# Mutating an antibody Fv against an anti-sigma factor antagonist

The target is an anti-sigma factor antagonist from Verrucomicrobiota, possibly a single domain of it: MKIEHDGTNLRVSEIGELNAVNASQFRDEVRAAMPRTPTSIEIDLTDTKFVDSSGLGALFALYKAANHSRDGVTLRLLNPRPPIQQLFELTQLHQLYEIARR

The starting Fv, numbered sequentially along each chain, is: VH: QVHLEESGGGLVKPGGSLRLSCVASGFTFSDYSMSWIRQAPGKGLEWLSYIAHNGKLISNADSMKGRFTISRDNARSSLYLQVHSLRVEDTAVYYCARVIRGKTSPSVYFDHWGQGTLVTVSS VL: QSALTQPPSASGTPGQRVTISCSGSSSNIGFYSVHWYQQLPGTAPKLLIYSNNKRPSGVPDRFSGSRSGTSASLAISGLRSEDEADYYCAAFELLIIGHVFGTGTKVTVL

Here is the predicted structure of the unmutated complex.
């Protein structure tokens, strides 16, 4: 997992899987790296092969943390593979995060 | 109007198998996720499975645990549930339902249900 | 396996108001909207209330719903004999990527 800052913009990449094994660590590391006043948080899922309920829970907790710090933070899930995008639609997480290609 | 009709229930011995079908009409079936729900006699509703509109994402309750397989045929506007290794506790009315997802808030619900098909598992 | 908790029964005389509670958790009602289904004796369930408080076409306005925190409530005002049915709350459950129903409430009209 790689975390990069560009000012108040945060980008997280190189995520192989989000599951019960790593979901808490993912959540805690991203939260700790979050700027005090974030403009955007982008979770790059290009390399992501699998997401389970623990991973969804981590993304939900991150959404809550970002909205607690300020209103108007742009949250994006980048490049999800089709099965994972369908999972976001089934669970309605796509209403909390913008799904985008980059 | 939206109509869902289940079939394929009946009397089966323990260890047996059935294929339940649900034929949809009155809407574009391939635009909607679908679900199976069951109800044992005198008991409440139990969600079994979701299948996405294109058939490529499936979520199953733990009670299905590799014994039940959901599938769909969009060309025939049909939803299926293949049930294997049936047990007495699988005796229930099985319903198919159309899944709706809310547009403005996290919301998932069943706006139309079939009338159900009865599966009785008895020796 | 996990279910939303409802009282097993509720009763009233015609014209009375009956309320049915539904209790869940942060991973279902705390995040997702609550829906209510009516099941008349011998019939399939029917959508009664969706997205906490919205009524489908054909459902009388004497049925109303609300959600607060991890709980929800269905109210039936002006109780009528045709309201005698089982009522189920329901919500999506994140932890199983699936749906949970309430334990069900039988409403009896006296």
């Amino acid at each position: 997992m790689k975390i990069e800052h560009d000012g108040t913009n945060l980008r997280v990449s190189e995520i192989g899987e989000l599951n019960a094994v790593n979901a808490s660590q993912f959540r805690d590391e991203v939260r700790a790296a979050m700027p005090r006043t974030p403009t955007s948080i982008e979770i790059d899922l290009t390399d992501t092969k699998f997401v389970d309920s623990s991973g969804l829970g981590a993304l939900f907790a991150l959404y809550k943390a970002a909205n607690h710090s300020r209103d108007g933070v742009t949250l994006r899930l980048l490049n999800p593979r089709p099965p994972i995008q369908q999972l976001f639609e089934l669970t309605q997480l796509h209403q909390l995060y913008e799904i985008a290609r980059r | 109007q939206v109509h869902l009709e289940e079939s394929g229930g009946g009397l089966v011995k323990p260890g047996g198998s059935l294929r339940l079908s649900c034929v949809a009409s009155g809407f574009t079936f391939s635009d909607y996720s679908m679900s199976w729900i069951r109800q044992a006699p005198g008991k409440g509703l139990e969600w079994l499975s979701y299948i996405a509109h294109n058939g490529k994402l499936i979520s199953n309750a733990d009670s299905m645990k590799g014994r039940f397989t959901i599938s769909r045929d969009n060309a025939r506007s049909s939803l299926y549930l293949q049930v294997h290794s049936l047990r007495v506790e699988d005796t229930a009315v099985y319903y198919c339902a159309r899944v709706i997802r809310g547009k403005t808030s996290p919301s998932v619900y069943f706006d139309h249900w079939g009338q159900g098909t009865l599966v009785t598992v008895s020796s | 396996q996990s279910a939303l908790t409802q009282p097993p029964s509720a009763s009233g005389t015609p014209g009375q108001r009956v309320t049915i509670s539904c209790s869940g958790s942060s991973s279902n009602i705390g995040f997702y909207s609550v829906h209510w289904y009516q099941q008349l004796p011998g019939t399939a369930p029917k959508l009664l209330i969706y997205s906490n408080n919205k009524r489908p076409s054909g459902v009388p306005d004497r049925f109303s719903g609300s959600r607060s925190g991890t709980s929800a409530s269905l109210a039936i005002s002006g109780l009528r004999s045709e309201d005698e049915a089982d009522y189920y709350c329901a919500a999506f459950e994140l932890l199983i990527i699936g749906h949970v129903f309430g334990t069900g409430t039988k409403v009896t009209v006296l």

All structures and binding effects here are computed predictions, not measurements.

## Round 1: VH Ala52→Gln + VH Asn54→Gln + VL Phe92→Leu

This variant underperforms the starting design in silico. Originally, in CDR-H2, VH Ala52 grazes target Gln86 and VH Asn54 hydrogen-bonds to it, while VL Phe92 in CDR-L3 rests on target Thr91. The variant cannot be placed reliably, so its contacts are unknown. Longer glutamines may crowd the loop, or leucine may cover less surface than the ring.

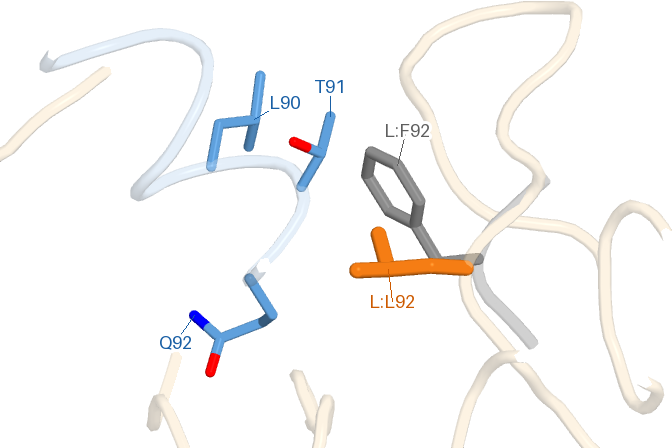
VL Phe92→Leu near target Leu90, Thr91 and Gln92, with the old side chain gray, the new one orange and target residues blue. Here and below, any dashes link polar atoms that lie close in one sampled model; the text goes by what most predictions agree on, which may be fewer bonds.

## Round 2: VH Lys56→Asp + VH Gly102→Pro + VH Val108→Ile

These mutations are predicted to boost binding and are carried forward. In CDR-H3, the larger VH Ile108 packs against target Gln92, which valine only brushed. VH Pro102 gives up glycine's backbone hydrogen bond to target Gln95, but VH Lys103 makes one instead, and proline may stiffen the loop. VH position 56 stays peripheral despite its reversed charge. The gain, which no single mutation can claim, comes despite losing the VH Asn54 bond to target Gln86 and VH Arg101's packing on target Gln92.

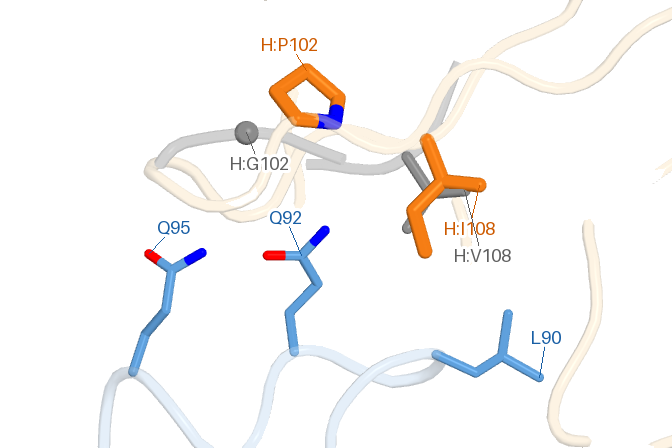
VH Gly102→Pro + VH Val108→Ile with target Leu90, Gln92 and Gln95.

## Round 3: VH Pro102→Gln + VH Ile108→Phe + VL Ile97→Trp

The variant greatly underperforms the best design so far in silico. VL Ile97 in CDR-L3 had nestled against target Ser53, Leu56 and Leu87, VH Ile108 against target Gln92, and VH Pro102 lay at the margin. No trustworthy complex emerges. The aromatic rings may be too bulky for spaces that suit isoleucine.

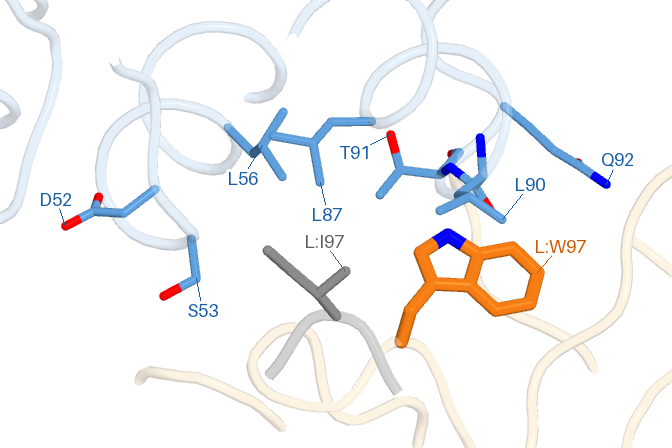
VL Ile97→Trp with target residues including Ser53, Leu56 and Leu87.

## Round 4: VH Thr104→Leu + VL Tyr32→Trp + VL Phe92→Lys

Predicted binding diminishes sharply, and the binding mode becomes uncertain. VH Thr104 had only skimmed target Gln95, but VL Tyr32 in CDR-L1 hydrogen-bonded to the backbone of target Thr91, and VL Phe92 covered target Leu90 and Thr91. Tryptophan lacks tyrosine's hydroxyl, and lysine brings charge to a largely nonpolar patch; either could be costly.

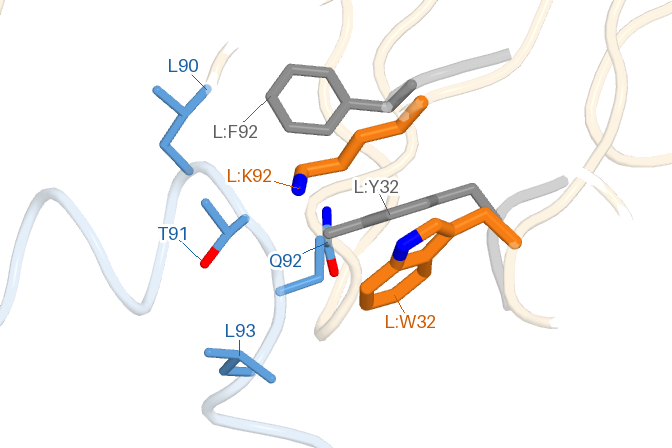
VL Tyr32→Trp + VL Phe92→Lys, overlaid on the earlier design's pose, with target Leu90, Thr91, Gln92 and Leu93.

## Round 5: VH Arg101→Ile + VH Thr104→Gly

This pair outperforms the best design so far in silico and is kept. VH Ile101 touches target Leu90 more lightly than arginine did, and VH position 104 still just reaches target Gln95. The VH Lys103 hydrogen bond disappears, while VH Pro106 and VL Phe31 close onto target Gln92. Smaller side chains may let CDR-H3 settle differently.

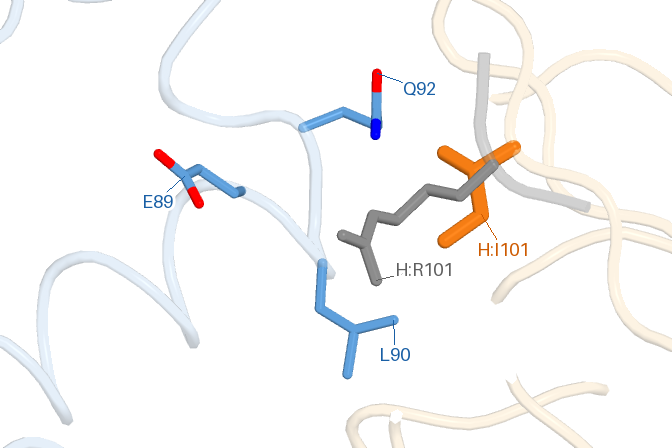
VH Arg101→Ile with target Glu89, Leu90 and Gln92.

## Round 6: VL Leu95→Phe

This mutation is predicted to diminish binding. The CDR-L3 residue keeps its backbone hydrogen bond to target Ser53, and the ring adds packing on target Gly57. The contacts do not explain the loss, though a rigid ring may fit this helix surface less comfortably than leucine.

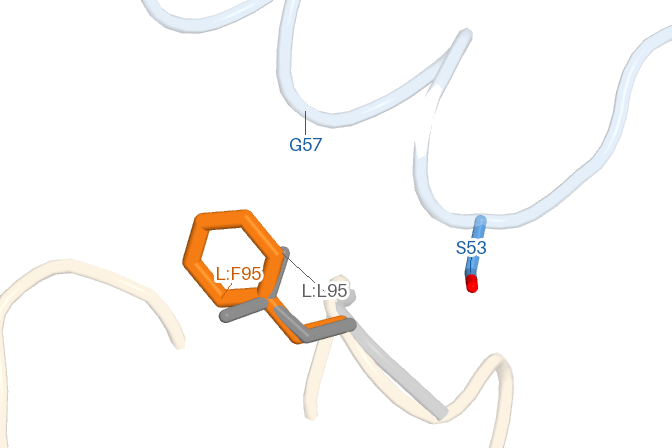
VL Leu95→Phe with target Ser53 and Gly57.

## Round 7: VH Ser33→Asp

The aspartate variant outperforms the best design so far in silico and replaces it. Neither residue at this CDR-H1 position contacts the target consistently, so any explanation is indirect, perhaps involving loop shape or electrostatics.

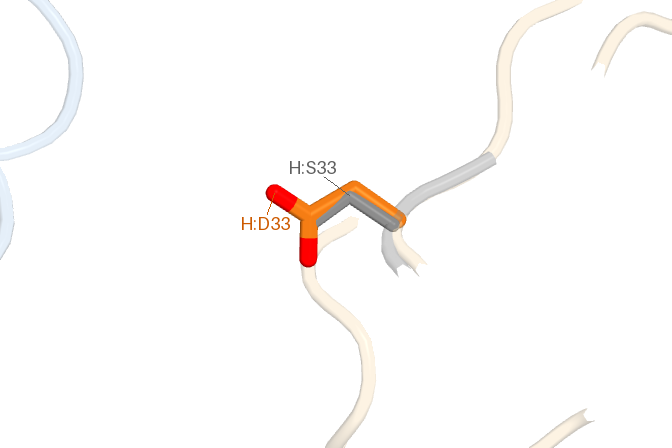
VH Ser33→Asp, with no target residue close enough to draw.

## Round 8: VH Gly104→Thr + VH Pro106→Phe + VL Leu95→His

Together these diminish predicted binding. VH Phe106 extends proline's contact with target Gln92 to Gln95 and Leu96, VH Thr104 stays marginal, and VL His95 retains the backbone bond to target Ser53. Other contacts form, including VH Asn54's bond to target Gln86, but VL Phe31 leaves target Gln92. Losing proline's rigidity, or again placing a ring at VL position 95, may outweigh the added contact.

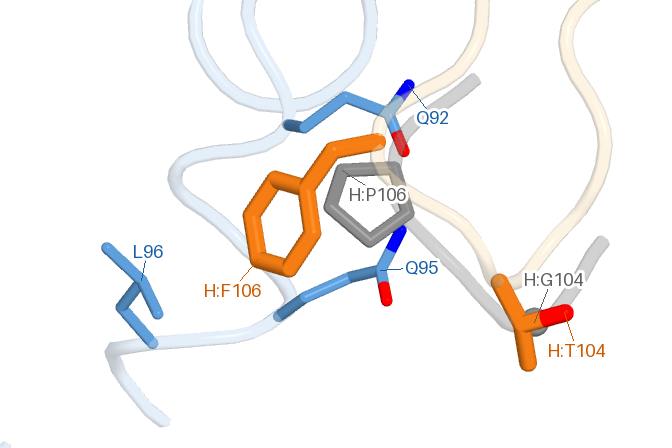
VH Pro106→Phe + VH Gly104→Thr with target Gln92, Gln95 and Leu96.

## Round 9: VH Ala52→Ser + VH Ser105→Glu

Predicted binding is essentially unchanged, and neither mutation is kept. VH Ser52 loses alanine's faint contact with target Gln86, and VH Glu105 only grazes target Gln95, much as serine did. The binder shifts: VH Ile101 and Ile108 replace VH Pro106 and VL Phe31 on target Gln92, VH Pro102's backbone bonds to target Gln95, and VH Leu57 leaves target Leu90. These exchanges apparently cancel.

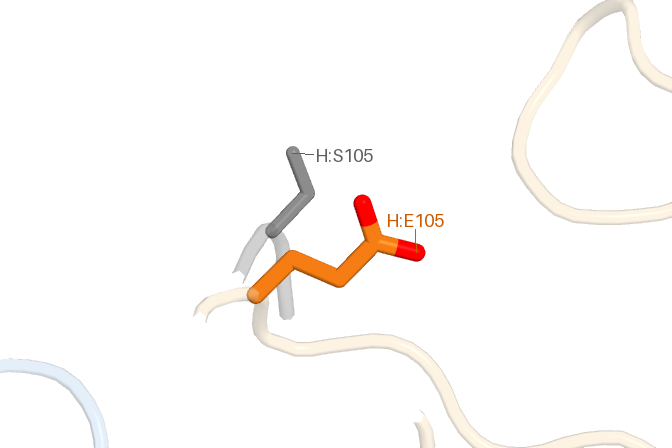
VH Ser105→Glu, with the old binder overlaid on the new pose and no target residue close enough to draw.

## Round 10: VH Ile108→Ser + VL Leu94→Val + VL Ile97→Val

In silico, this variant underperforms the best design so far by a wide margin. In CDR-L3, VL Leu94 spanned target Leu56, Phe60, Thr91 and Leu93, whereas valine reaches only Phe60. VL Val97 also loses target Leu56, and VH Ser108 gives up a light touch on target Leu90. Shorter side chains probably leave the hydrophobic patch underfilled, which a new backbone bond from VH Ser107 to target Gln92 cannot offset.

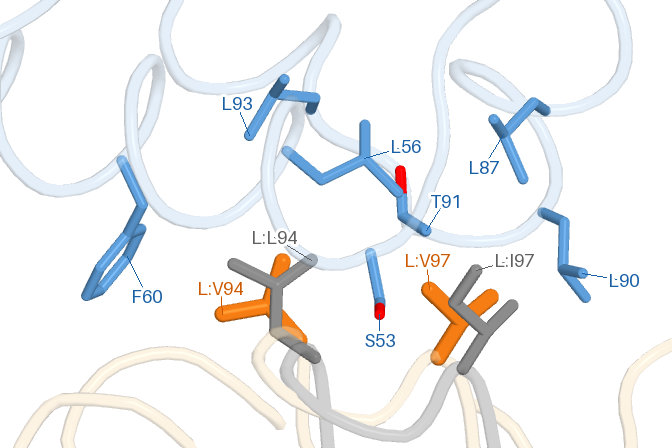
VL Ile97→Val + VL Leu94→Val with target residues including Leu56, Phe60, Leu87 and Leu93.

## Round 11: VH Tyr50→Asp

This mutation alone is predicted to diminish binding severely. The CDR-H2 tyrosine lay against target Leu90; aspartate makes no lasting contact, and VL Phe92 loses that leucine too. The rings seem to enclose it together, a job a short, charged side chain is poorly suited to.

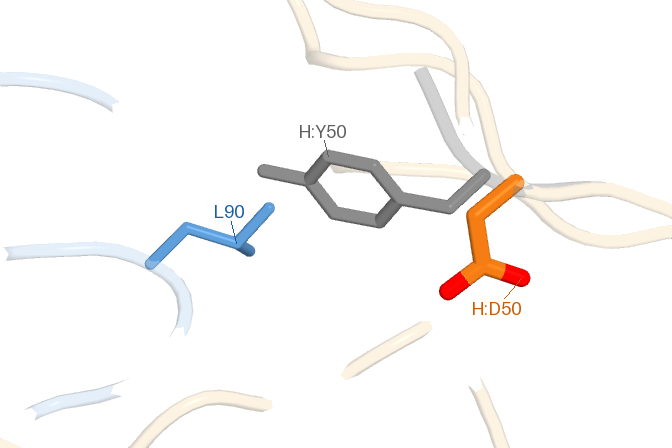
VH Tyr50→Asp with target Leu90.

## Round 12: VH Leu57→Phe + VH Gly104→Thr + VH Pro106→Arg

The combination strongly underperforms the best design so far in silico. In CDR-H2, VH Phe57 keeps target Leu90 but trades Gln86 for Leu87. VH Arg106 adds target Gln95 to proline's contact with Gln92, while VH Thr104 loses touch with the target. As in round 11, VL Phe92 comes off target Leu90, suggesting that disturbed packing there contributes.

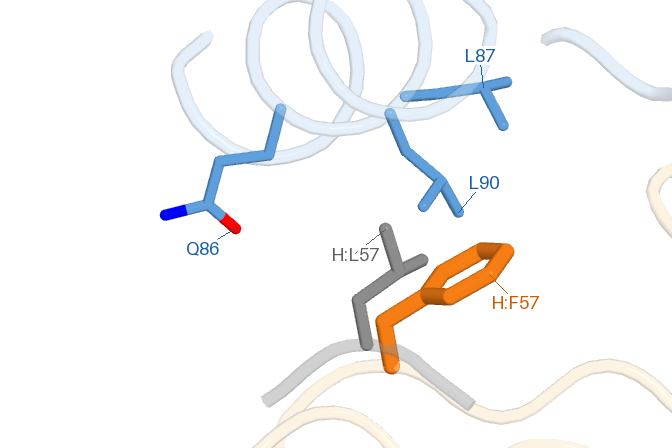
VH Leu57→Phe with target Gln86, Leu87 and Leu90.

## Round 13: VH Met34→Phe + VH Val99→Leu + VH Ser105→Glu

Predicted binding gets a boost, and all three mutations are retained. VH Glu105 hydrogen-bonds through its backbone to target Gln95, which serine only brushed. VH Asn54 regains its bond to target Gln86, and VH Leu57 adds target Leu87. VH positions 34 and 99 make no steady target contact before or after, but may reshape the loops' support. Since the glutamate brought no net gain in round 9, its context probably matters.

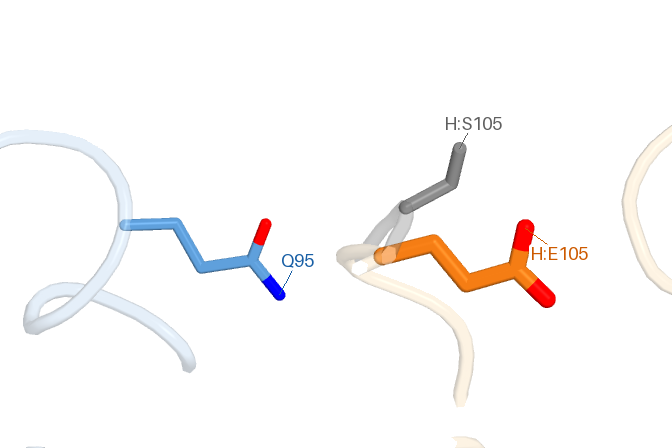
VH Ser105→Glu with target Gln95.

## Round 14: VH Asp56→Asn + VH Ile101→Leu + VH Gly104→Thr

This set underperforms the best design so far in silico. VH Leu101 packs more closely on target Leu90 than isoleucine did, while VH positions 56 and 104 still only skim target Gln86 and Gln95, respectively. These contacts leave the decline unexplained. Every variant restoring VH Thr104 has lost ground, hinting that the loop prefers glycine, though the mutation never appears alone.

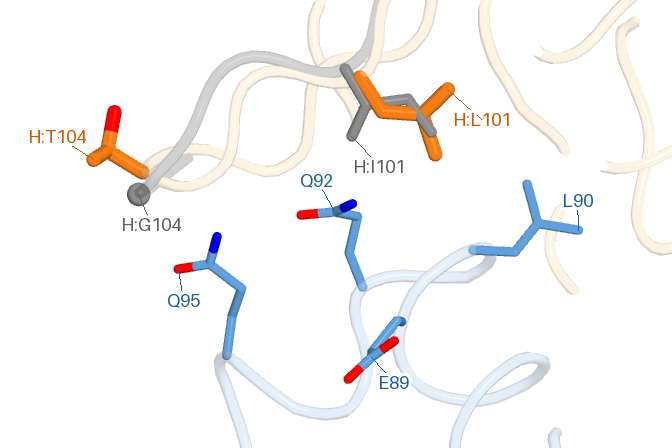
VH Ile101→Leu + VH Gly104→Thr with target Glu89, Leu90, Gln92 and Gln95.

## Round 15: VH Ile101→Tyr + VL Ser26→Leu + VL Tyr32→Ile

These mutations are predicted to diminish binding greatly. In CDR-L1, VL Leu26 replaces a hydrogen bond to target Lys64 with packing, and VL Ile32 keeps target Gln92 but loses both the bond to and packing on Thr91. VH Tyr101 moves onto target Gln92 as VH Pro106 leaves it, and the VH Asn54 bond breaks. Extra nonpolar contact elsewhere apparently cannot replace these polar anchors.

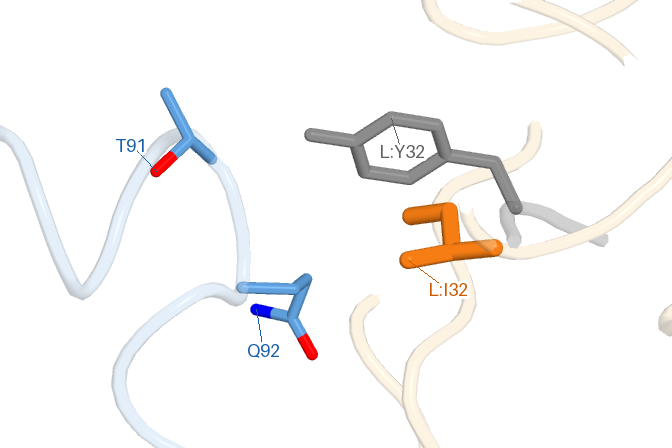
VL Tyr32→Ile with target Thr91 and Gln92.

## Round 16: VH Ala52→Pro + VH Leu57→Gly + VL Ser27→Thr

Against the best design so far, this variant underperforms in silico. Glycine removes VH Leu57's packing across target Gln86, Leu87 and Leu90, a plausible cause, while VH Pro52 stays marginal. VL Thr27 sits more snugly on target Phe60 than serine did, but VL Ser26 loses its bond to target Lys64. At target Gln86, a backbone bond from VH Asp56 replaces the VH Asn54 bond.

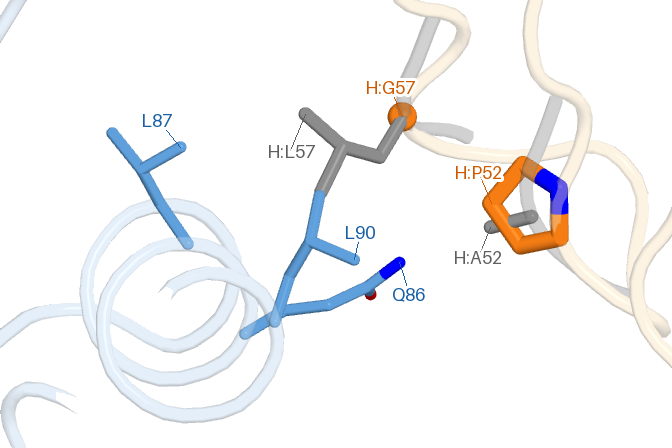
VH Leu57→Gly + VH Ala52→Pro with target Gln86, Leu87 and Leu90.

## What this target wants from a binder

The best design overall comes from round 13 and carries the mutations of rounds 2, 5, 7 and 13, all in VH. It far outperforms the start in silico, with a confidently modelled interface.

Its sequence is: VH: QVHLEESGGGLVKPGGSLRLSCVASGFTFSDYDFSWIRQAPGKGLEWLSYIAHNGDLISNADSMKGRFTISRDNARSSLYLQVHSLRVEDTAVYYCARLIIPKGEPSIYFDHWGQGTLVTVSS VL: QSALTQPPSASGTPGQRVTISCSGSSSNIGFYSVHWYQQLPGTAPKLLIYSNNKRPSGVPDRFSGSRSGTSASLAISGLRSEDEADYYCAAFELLIIGHVFGTGTKVTVL

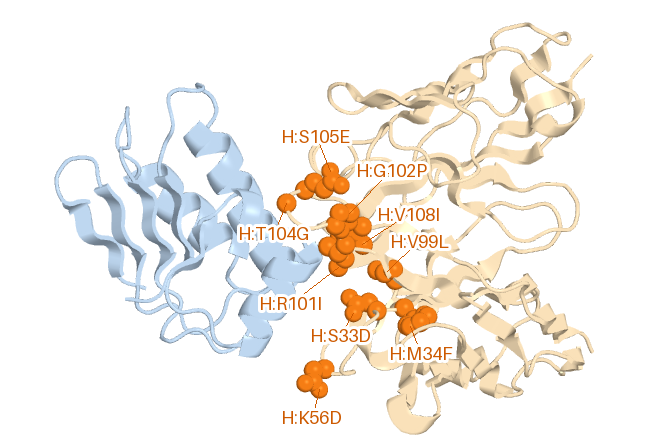
The final complex, with the target pale blue, the binder pale orange and side chains that differ from the start as orange spheres.

The predictions favor well-fitted hydrophobic side chains on the target's helices. VL Leu94 and Ile97 supply aliphatic cover for target Leu56, Phe60, Leu87 and Leu93, with VL Phe31 on target Phe60 and Leu96. The rings of VH Tyr50 and VL Phe92 join VH Leu57 around target Leu90. Support is most direct for VH Tyr50, which was mutated alone.

Around this core, they favor hydrogen bonds: VL Tyr32 to the target Thr91 backbone, VL Ser26 to target Lys64, VH Asn54 to target Gln86, and the backbones of VL Leu95 and VH Glu105 to target Ser53 and Gln95, respectively. Target Gln92, in a loop, suits packing from VH Pro106 and Ile108, with glycine at nearby VH position 104. VH Asp33 is favored without steady target contact.

The predictions argue against shrinking or charging the hydrophobic core, replacing VL Tyr32, and putting rings at VH position 57 or VL positions 95 and 97, although much of this evidence comes from combined mutations. Added contact alone does not reliably boost predicted binding.